Substitutions in a minibinder modelled against mouse ubiquitin-conjugating enzyme E2 J1

The binder covers a surface formed by the N-terminal helix, a nearby strand and adjoining loops of the UBC core domain of mouse ubiquitin-conjugating enzyme E2 J1. All structures and binding effects described here come from computational prediction, and none has been measured.

Target sequence: PAVKRLMKEAAELKDPTDHYHAQPLEDNLFEWHFTVRGPPDSDFDGGVYHGRIVLPPEYPMKPPSIILLTANGRFEVGKKICLSISGHHPETWQPSWSIRTALLAIIGFMPTKGEGAIGSLDYTPEERRALAKKSQDFCCEGCGSAMKDVLLPLKSGSG

Starting binder, a helical protein of 81 residues: QLSKEEMAARLDGYIAYIEENFESLAAVYGEQLVNMLLEYLRKGRNAIGGEPAEERYWMNRMWDQDQDLIEMVEEHKAAQQ

Predicted structure:
């Protein structure tokens, strides 16, 4: 049941914003790469973080899996992360939710405490801020995206 | 669910329809996304009659997606009215 929904969502998400973007890999409608800007007024401010969203064939009836690829100090790189909308907690997933909802949830969950959840890291604020600066230079080996080229520039001042 | 022969015929039909209507589908989804869909369907089609484990994997995926493909084709046909 996923293909129709994924075609629609991909078309709606094709243009990046100044805070997030996602698109399927060139030859895999069920594996998406995403980029999110770290929330302002947090240890992630100024960071640009890249990862994977993997859709099950039953999407949207079953939740996506979310994996960060950029070192960030909050989520373990390469491991599925524990969010209410991820595949880790399928009982809380709502089929009306979307990949856009997943992107917004990632952004919102970054500054929360991990508290031992699977795939969570509790780096210090100083370590996270250092990783935020470093994240701007990340280039994904899988899709070739360079983080400085993906999102629209932030507007001067508040947006 | 659909047999191998029935699924192969369905996939041939979907691929042909999308190829024949590429420009109008691309106007809705963009060329890249329509090409991604075609490549996905071609992978499924090409697995039929091949290695057993790969055939089984792609048959299951195509069974899961068949109803969506029907709906997408029918909605596109209706929109061309």
């Amino acid at each position: 049941p996923a293909v129709k929904r994924l075609m629609k969502e991909a078309a709606e998400l094709k243009d990046p914003t100044d805070h997030y973007h996602a698109q399927p890999l060139e030859d895999n409608l069920f594996e998406w790469h995403f980029t999110v800007r770290g929330p302002p007024d947090s240890d992630f401010d100024g960071g640009v973080y890249h990862g994977r969203i993997v859709l099950p064939p039953e999407y949207p009836m079953k939740p996506p899996s979310i994996i960060l690829l950029t070192a960030n100090g909050r989520f373990e790189v390469g491991k599925k992360i524990c969010l209410s909308i991820s595949g880790h907690h399928p009982e809380t997933w709502q089929p009306s939710w979307s990949i856009r909802t997943a992107l917004l949830a990632i952004i919102g969950f970054m500054p929360t405490k991990g508290e031992g959840a699977i795939g969570s890291l509790d780096y210090t604020p100083e370590e996270r801020r250092a990783l935020a600066k470093k994240s701007q230079d990340f280039c994904c080996e899988g899709c070739g995206s360079a983080m400085k080229d993906v999102l629209l520039p932030l507007k001067s001042g508040s947006g | 669910q659909l047999s191998k022969e029935e699924m192969a015929a369905r996939l041939d039909g979907y691929i042909a329809y999308i190829e024949e209507n590429f420009e109008s589908l691309a106007a809705v989804y963009g060329e890249q996304l329509v090409n991604m869909l075609l490549e996905y369907l071609r992978k499924g089609r090409n697995a039929i009659g091949g290695e057993p484990a790969e055939e089984r994997y792609w048959m299951n995926r195509m069974w899961d997606q068949d109803q969506d493909l029907i709906e997408m084709v029918e909605e596109h046909k209706a929109a061309q009215q």

Each mutant is made from, and compared with, the best design so far, called the parent. Changes are carried forward only where stated.

The first mutant changes leucine 33 to alanine in the binder's second helix, where the leucine rests against target Met7, Ala10 and Ala11. Predicted binding is greatly reduced. No reliable bound arrangement emerges, which suggests that the starting design depends on this hydrophobic contact with the target helix.

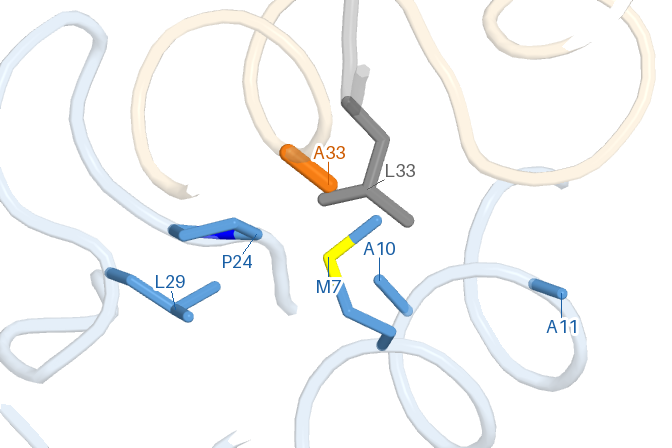
Leucine 33 to alanine near target Met7, Ala10 and Ala11, with the old side chain gray, the new one orange and target residues blue. Here and below, any dashes link polar atoms that lie close in one sampled model; the discussion ignores those that don't recur across predictions.

On the same helix, methionine 36 to tyrosine replaces a side chain lying against target Pro24 and Glu26. The change is predicted to weaken binding. Tyrosine keeps these contacts and adds target Leu25, while binder Gln65 loses its hydrogen bond to target Pro57. The ring may be too bulky for a close fit.

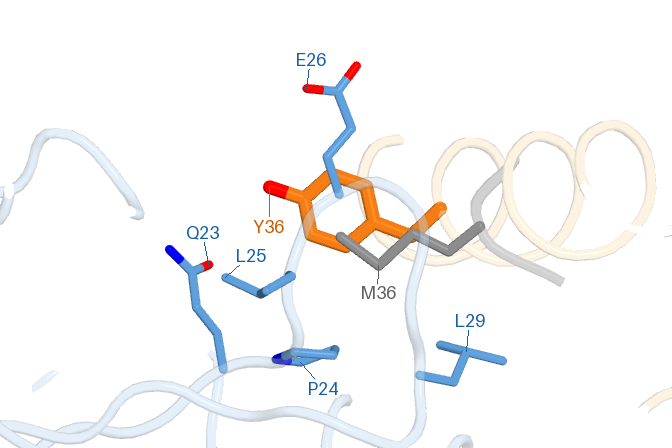
Methionine 36 to tyrosine, with target Pro24, Leu25 and Glu26.

In the third helix, glutamine 65 to serine shortens a residue that hydrogen-bonds to the backbone of target Ala2, Val3 and Pro57. By the model, this mutant is less likely to bind. Serine only grazes target Val3, apparently lacking the reach for the bonds that glutamine makes in this parent.

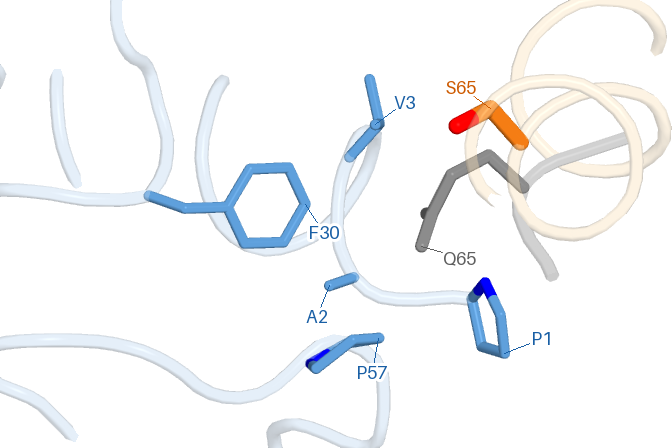
Glutamine 65 to serine, with target Ala2, Val3 and Pro57.

Further along that helix, glutamate 75 to aspartate alters a salt-bridge partner of target Lys4. Predicted binding is reduced. The binder cannot be placed with confidence, so poorer reach to the lysine is only a possible explanation.

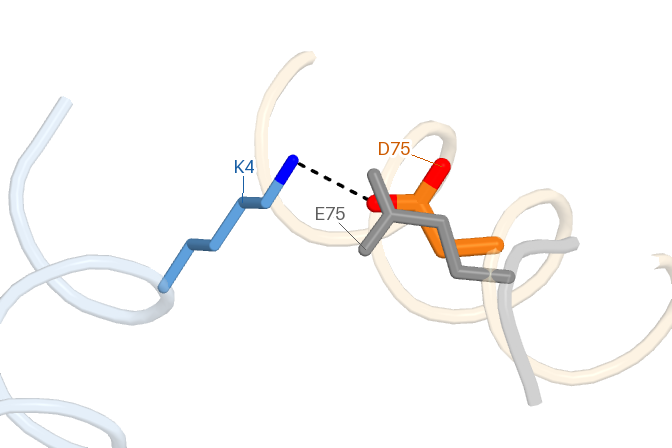
Glutamate 75 to aspartate, with target Lys4.

The next mutant combines glutamine 65 to tyrosine with aspartate 68 to tryptophan. Both original residues hydrogen-bond to backbone at the start of the target helix, and the aspartate also touches target Pro1 and Lys4. The pair is predicted to weaken binding severely, and no dependable complex results. Large rings probably suit this polar site poorly, though their effects cannot be separated.

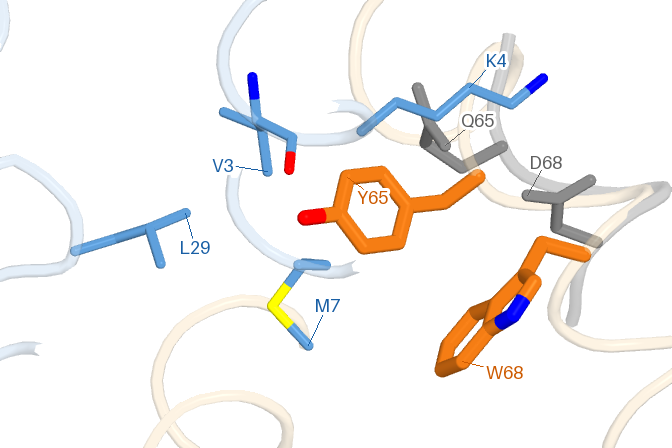
Glutamine 65 to tyrosine and aspartate 68 to tryptophan near target Val3, Lys4 and Met7, with the parent superposed on the mutant.

Glutamine 65 to isoleucine, together with glutamate 75 to tryptophan, replaces a hydrogen-bond partner of the target backbone and a salt-bridge partner of target Lys4. The model finds this mutant far less likely to bind. Its placement is uncertain, but neither new side chain could reproduce the old polar interactions, which may explain the loss.

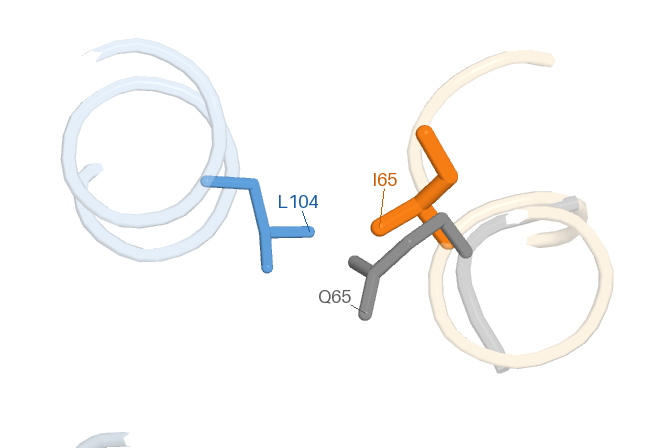
Glutamine 65 to isoleucine near target Leu104, with the parent superposed on the mutant.

Methionine 36 to arginine is paired with arginine 61 to leucine. The methionine contacts target Pro24 and Glu26, and the arginine, on the third helix, contacts target Pro57. Predicted binding is reduced. Binder Arg36 hydrogen-bonds to target Gln23 and Pro24, and binder Leu61 meets target Phe30 and Pro57. These contacts do not explain the decline, although bulk at position 36 may again matter.

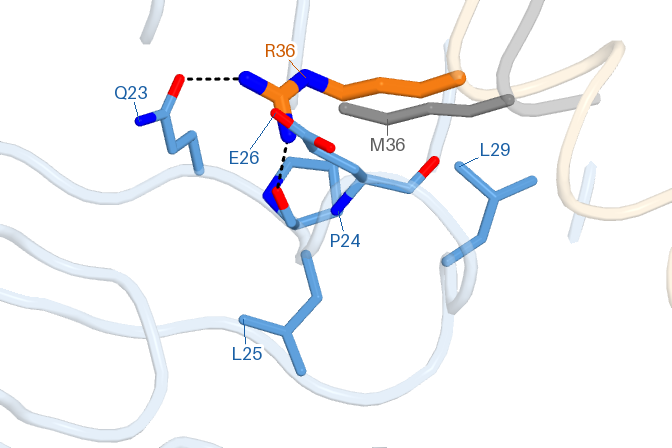
Methionine 36 to arginine, with target Gln23, Pro24 and Glu26.

Methionine 36 to alanine trims the same side chain facing target Pro24 and Glu26. This change is predicted to strengthen binding greatly, and the mutant becomes the parent. Alanine fits against target Pro24 and Leu29, and its backbone hydrogen-bonds to that of target Glu26. Binder Gln32 gains contact with target Gln23 and Glu26. A small residue probably lets the second helix settle closer, outweighing the hydrogen bonds lost from binder Gln65 to target Ala2 and Pro57, and from binder Asp68 to target Ala2.

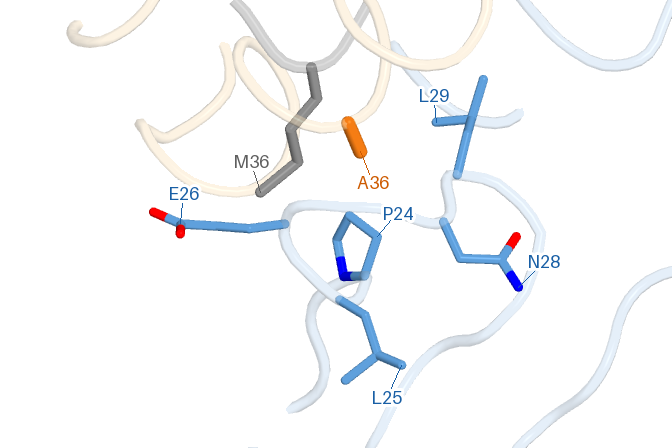
Methionine 36 to alanine, with target Pro24, Glu26 and Leu29.

Arginine 56 to glutamate accompanies glutamine 65 to leucine, both in the third helix. The arginine has no lasting target contact, and the glutamine now engages only target Val3. Predicted binding is slightly improved, and both changes are carried forward. Binder Leu65 lies against target Val3, binder Asp68 gains a hydrogen bond to the backbone of target Lys4, and binder Glu56 stays out of steady contact. Either change could account for the small gain.

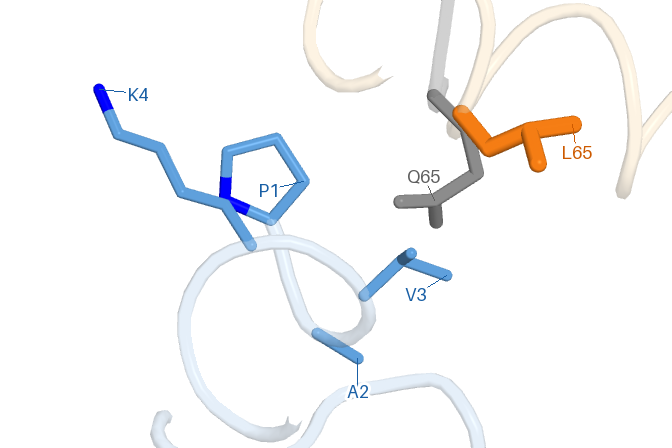
Glutamine 65 to leucine, with target Pro1, Val3 and Lys4.

Leucine 33 to alanine is next combined with aspartate 64 to glutamate. Here the leucine contacts target Met7, Ala10 and Pro24, while the aspartate, on the third helix, just brushes target Pro1. The combination is predicted to weaken binding greatly. Binder Ala33 retains only target Met7, and binder Glu64 reaches target Pro57, close to target Glu58. Repulsion between the carboxylates may contribute, along with lost packing.

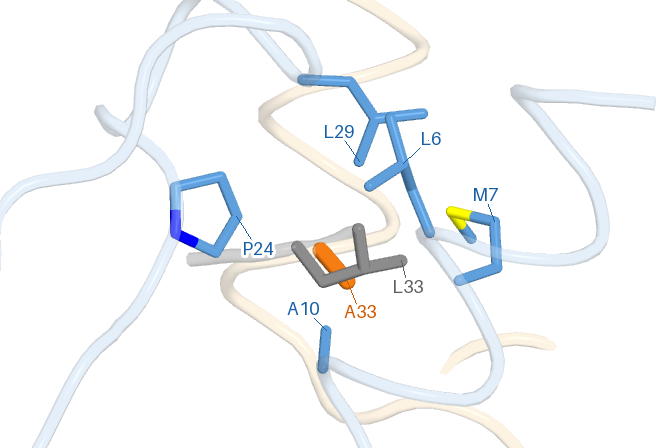
Leucine 33 to alanine, with target Met7, Ala10 and Pro24.

Another mutant carries alanine 16 to aspartate, at a first-helix position without steady target contact, and aspartate 68 to glutamate, at the residue touching target Pro1 and Lys4. It is less likely to bind, by the model. Binder Glu68 hydrogen-bonds to the backbone of target Ala2 and Val3 instead of Lys4. That shift could matter, but so could aspartate's low helix propensity at position 16.

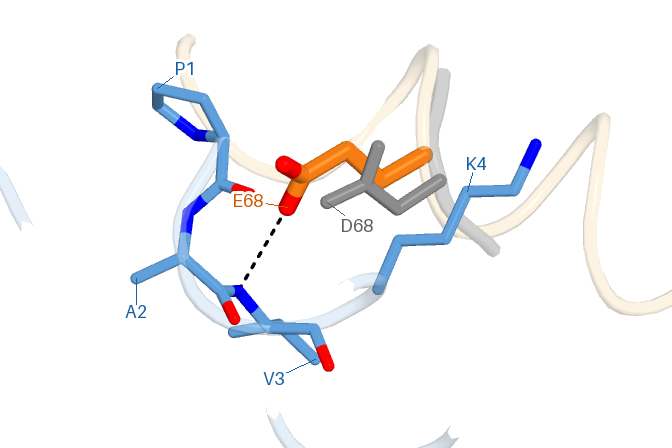
Aspartate 68 to glutamate, with target Ala2, Val3 and Lys4.

Leucine 33 to alanine is then paired with leucine 65 to serine. The former leucine touches target Met7, Ala10 and Pro24, and the latter target Val3. Predicted binding is improved, making this mutant the parent. Binder Ala33 contacts target Met7 and Pro24, while binder Ser65 scarcely reaches target Val3. Binder Asp68 gains a hydrogen bond to the backbone of that valine, and binder Arg61 meets target Pro57. With alanine already at position 36, the smaller residues may allow better seating, but neither change is isolated. The effect of alanine at position 33 evidently depends on the surrounding sequence.

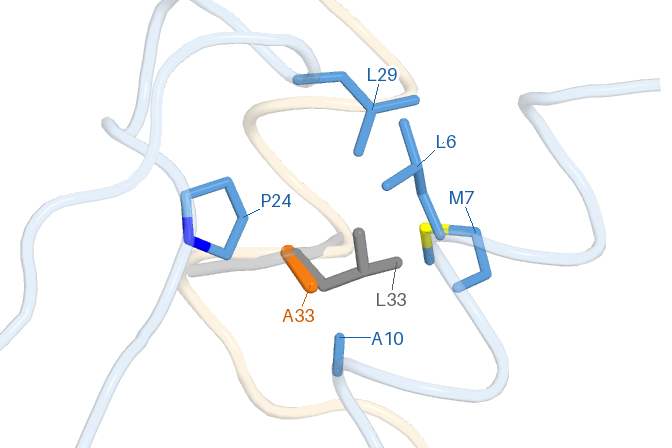
Leucine 33 to alanine, with target Met7, Pro24 and Leu29.

Alanine 33 to isoleucine and aspartate 68 to asparagine alter, respectively, the contact with target Met7 and Pro24 and the hydrogen bonding to target Val3 and Lys4. Together they are predicted to weaken binding. Asparagine keeps those bonds and isoleucine adds target Ala10 and Leu29, but binder Ala36 loses its backbone bond to target Glu26. The branched side chain may displace the second helix, or the missing charge may be costly.

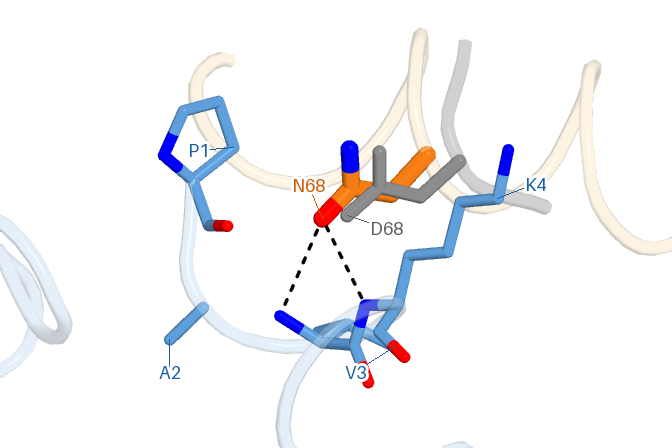
Aspartate 68 to asparagine, with target Pro1, Val3 and Lys4.

Arginine 10 to histidine comes with glutamate 71 to aspartate. The arginine, on the first helix, has no persistent target contact, whereas the glutamate, on the third, forms a salt bridge with target Lys4. Predicted binding falls sharply. No trustworthy complex is obtained, so contacts cannot explain the result.

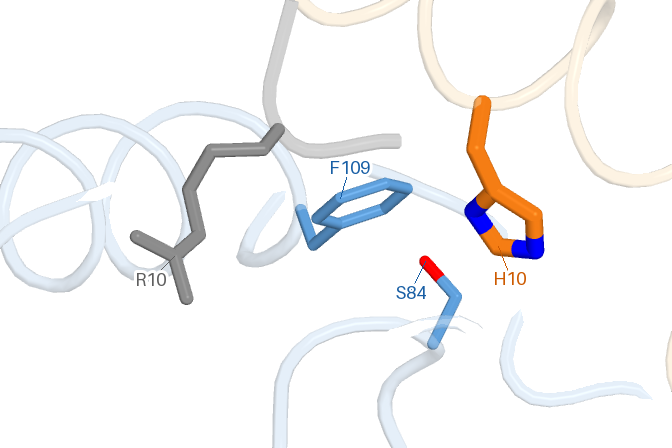
Arginine 10 to histidine near target Ser84 and Phe109, with the parent superposed on the mutant.

Within the second helix, alanine 33 to glutamine is combined with tyrosine 40 to tryptophan. The alanine touches target Met7 and Pro24, and the tyrosine target Val3 and Phe30. Predicted binding is essentially unchanged. Glutamine contacts target Ala10 and Pro24, and tryptophan keeps the tyrosine's partners, suggesting that either ring can cover this hydrophobic patch.

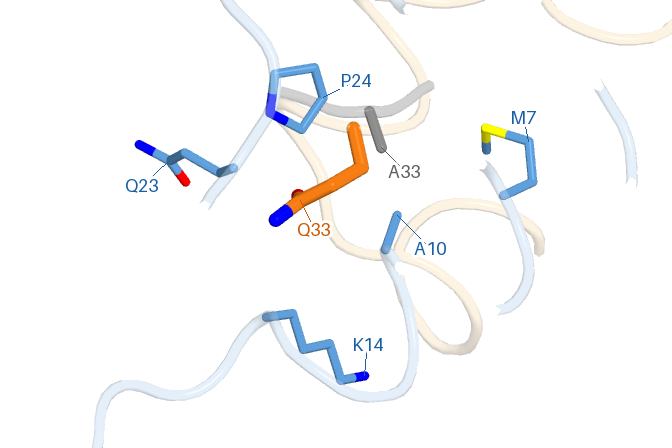
Alanine 33 to glutamine, with target Met7, Ala10 and Pro24.

Glutamate 71 to aspartate, now alone, shortens that salt-bridge partner of target Lys4. The model rates the mutant about as likely to bind as the parent. Aspartate preserves both the bridge and the packing. The earlier loss therefore seems to involve histidine at position 10, alone or in combination, perhaps through an effect on the binder's fold.

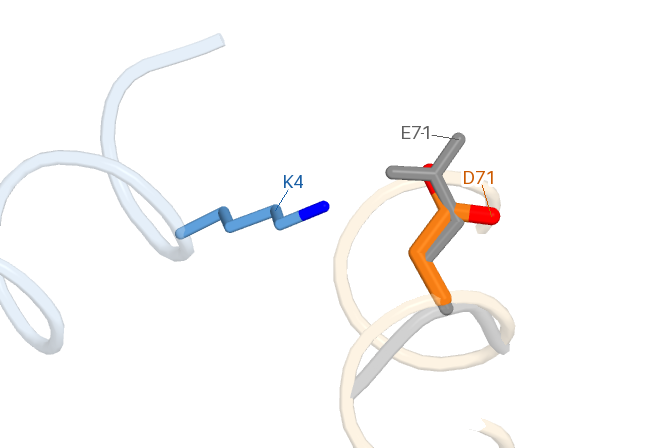
Glutamate 71 to aspartate, with target Lys4.

Arginine 61 to leucine and aspartate 68 to methionine replace the residue touching target Pro57 and the one bonded to the backbone of target Val3 and Lys4. Predicted binding is reduced. Leucine makes no steady target contact, and methionine touches target Val3 and Lys4 without the hydrogen bonds. Binder Gln32, Asn35 and Lys43 also lose bonds to target Pro24, Glu26 and Asp27, respectively, suggesting a shift across the interface.

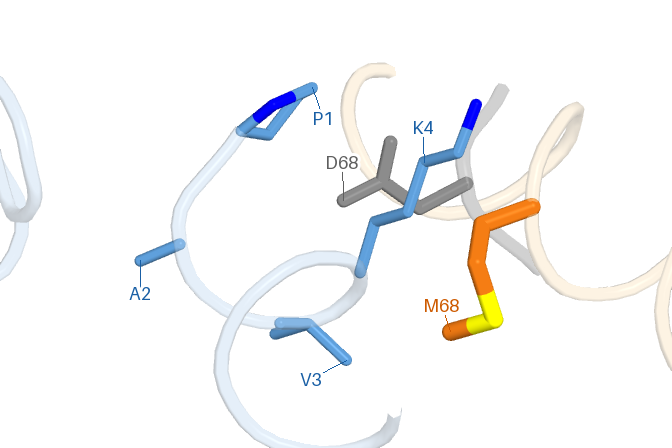
Aspartate 68 to methionine, with target Pro1, Val3 and Lys4.

Aspartate 68 to leucine changes only the residue bonded to the backbone of target Val3 and Lys4. By the model, binding becomes far less likely. Leucine touches both residues, but its side chain cannot accept hydrogen bonds, and the same second-helix bonds disappear. Backbone amides are exposed at the start of a helix, and covering them with a nonpolar group is probably unfavorable.

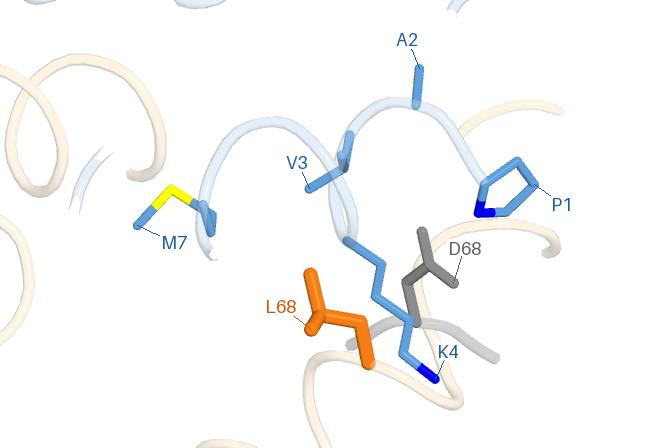
Aspartate 68 to leucine, with target Val3, Lys4 and Met7.

Aspartate 68 to glutamate, on its own, lengthens the side chain engaging target Pro1, Val3 and Lys4. Predicted binding stays about the same. Glutamate retains the backbone hydrogen bonds, so the carboxylate appears to matter more than its reach. This implicates aspartate at position 16, alone or jointly, in the earlier paired mutant.

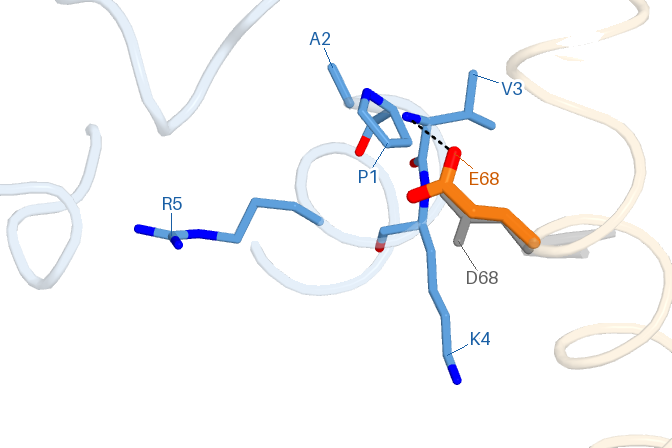
Aspartate 68 to glutamate, with target Pro1, Val3 and Lys4.

The best design overall differs from the start by leucine 33 to alanine, methionine 36 to alanine, arginine 56 to glutamate and glutamine 65 to serine. Its predicted binding is greatly improved over the start, and its interface is modelled with confidence.

Final sequence: QLSKEEMAARLDGYIAYIEENFESLAAVYGEQAVNALLEYLRKGRNAIGGEPAEEEYWMNRMWDSDQDLIEMVEEHKAAQQ

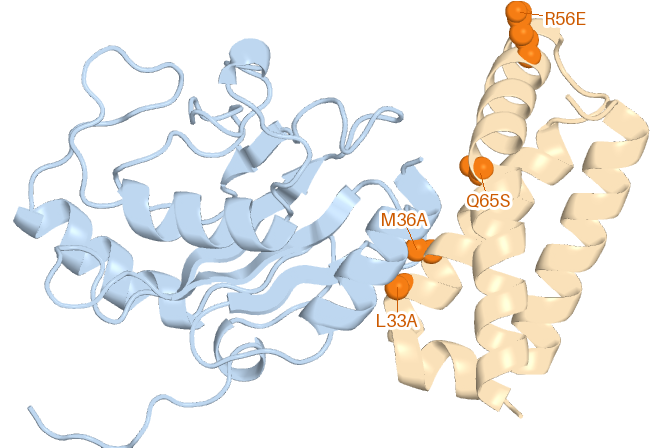
The final complex, with the target pale blue, the binder pale orange and side chains that differ from the start shown as orange spheres.

The predictions favor a binder that caps the start of the target helix with a carboxylate at position 68, either aspartate or glutamate. Acidic residues at binder positions 71 and 75 pair with target Lys4, with either length tolerated at 71 and glutamate preferred at 75. Against the target strand and loop around Pro24 and Glu26, the predictions favor a small side chain at position 36, where alanine gives the clearest gain from a single change. Binder Gln32, Asn35 and Lys43 add hydrogen bonds along that stretch.

In the modelled interface, binder Tyr29, Leu37 and Met72 supply hydrophobic cover for target Met7, and an aromatic residue at position 40 covers target Val3 and Phe30. Positions 33 and 65 depend on context: alanine and serine each reduce predicted binding in the starting design, yet are favored together in a parent with alanine at 36. The predictions argue against bulk at position 36 and nonpolar residues at 68. Less directly, they also caution against extending an acid toward target Glu58, and against assuming that positions outside the interface, such as 10 and 16, can be changed freely.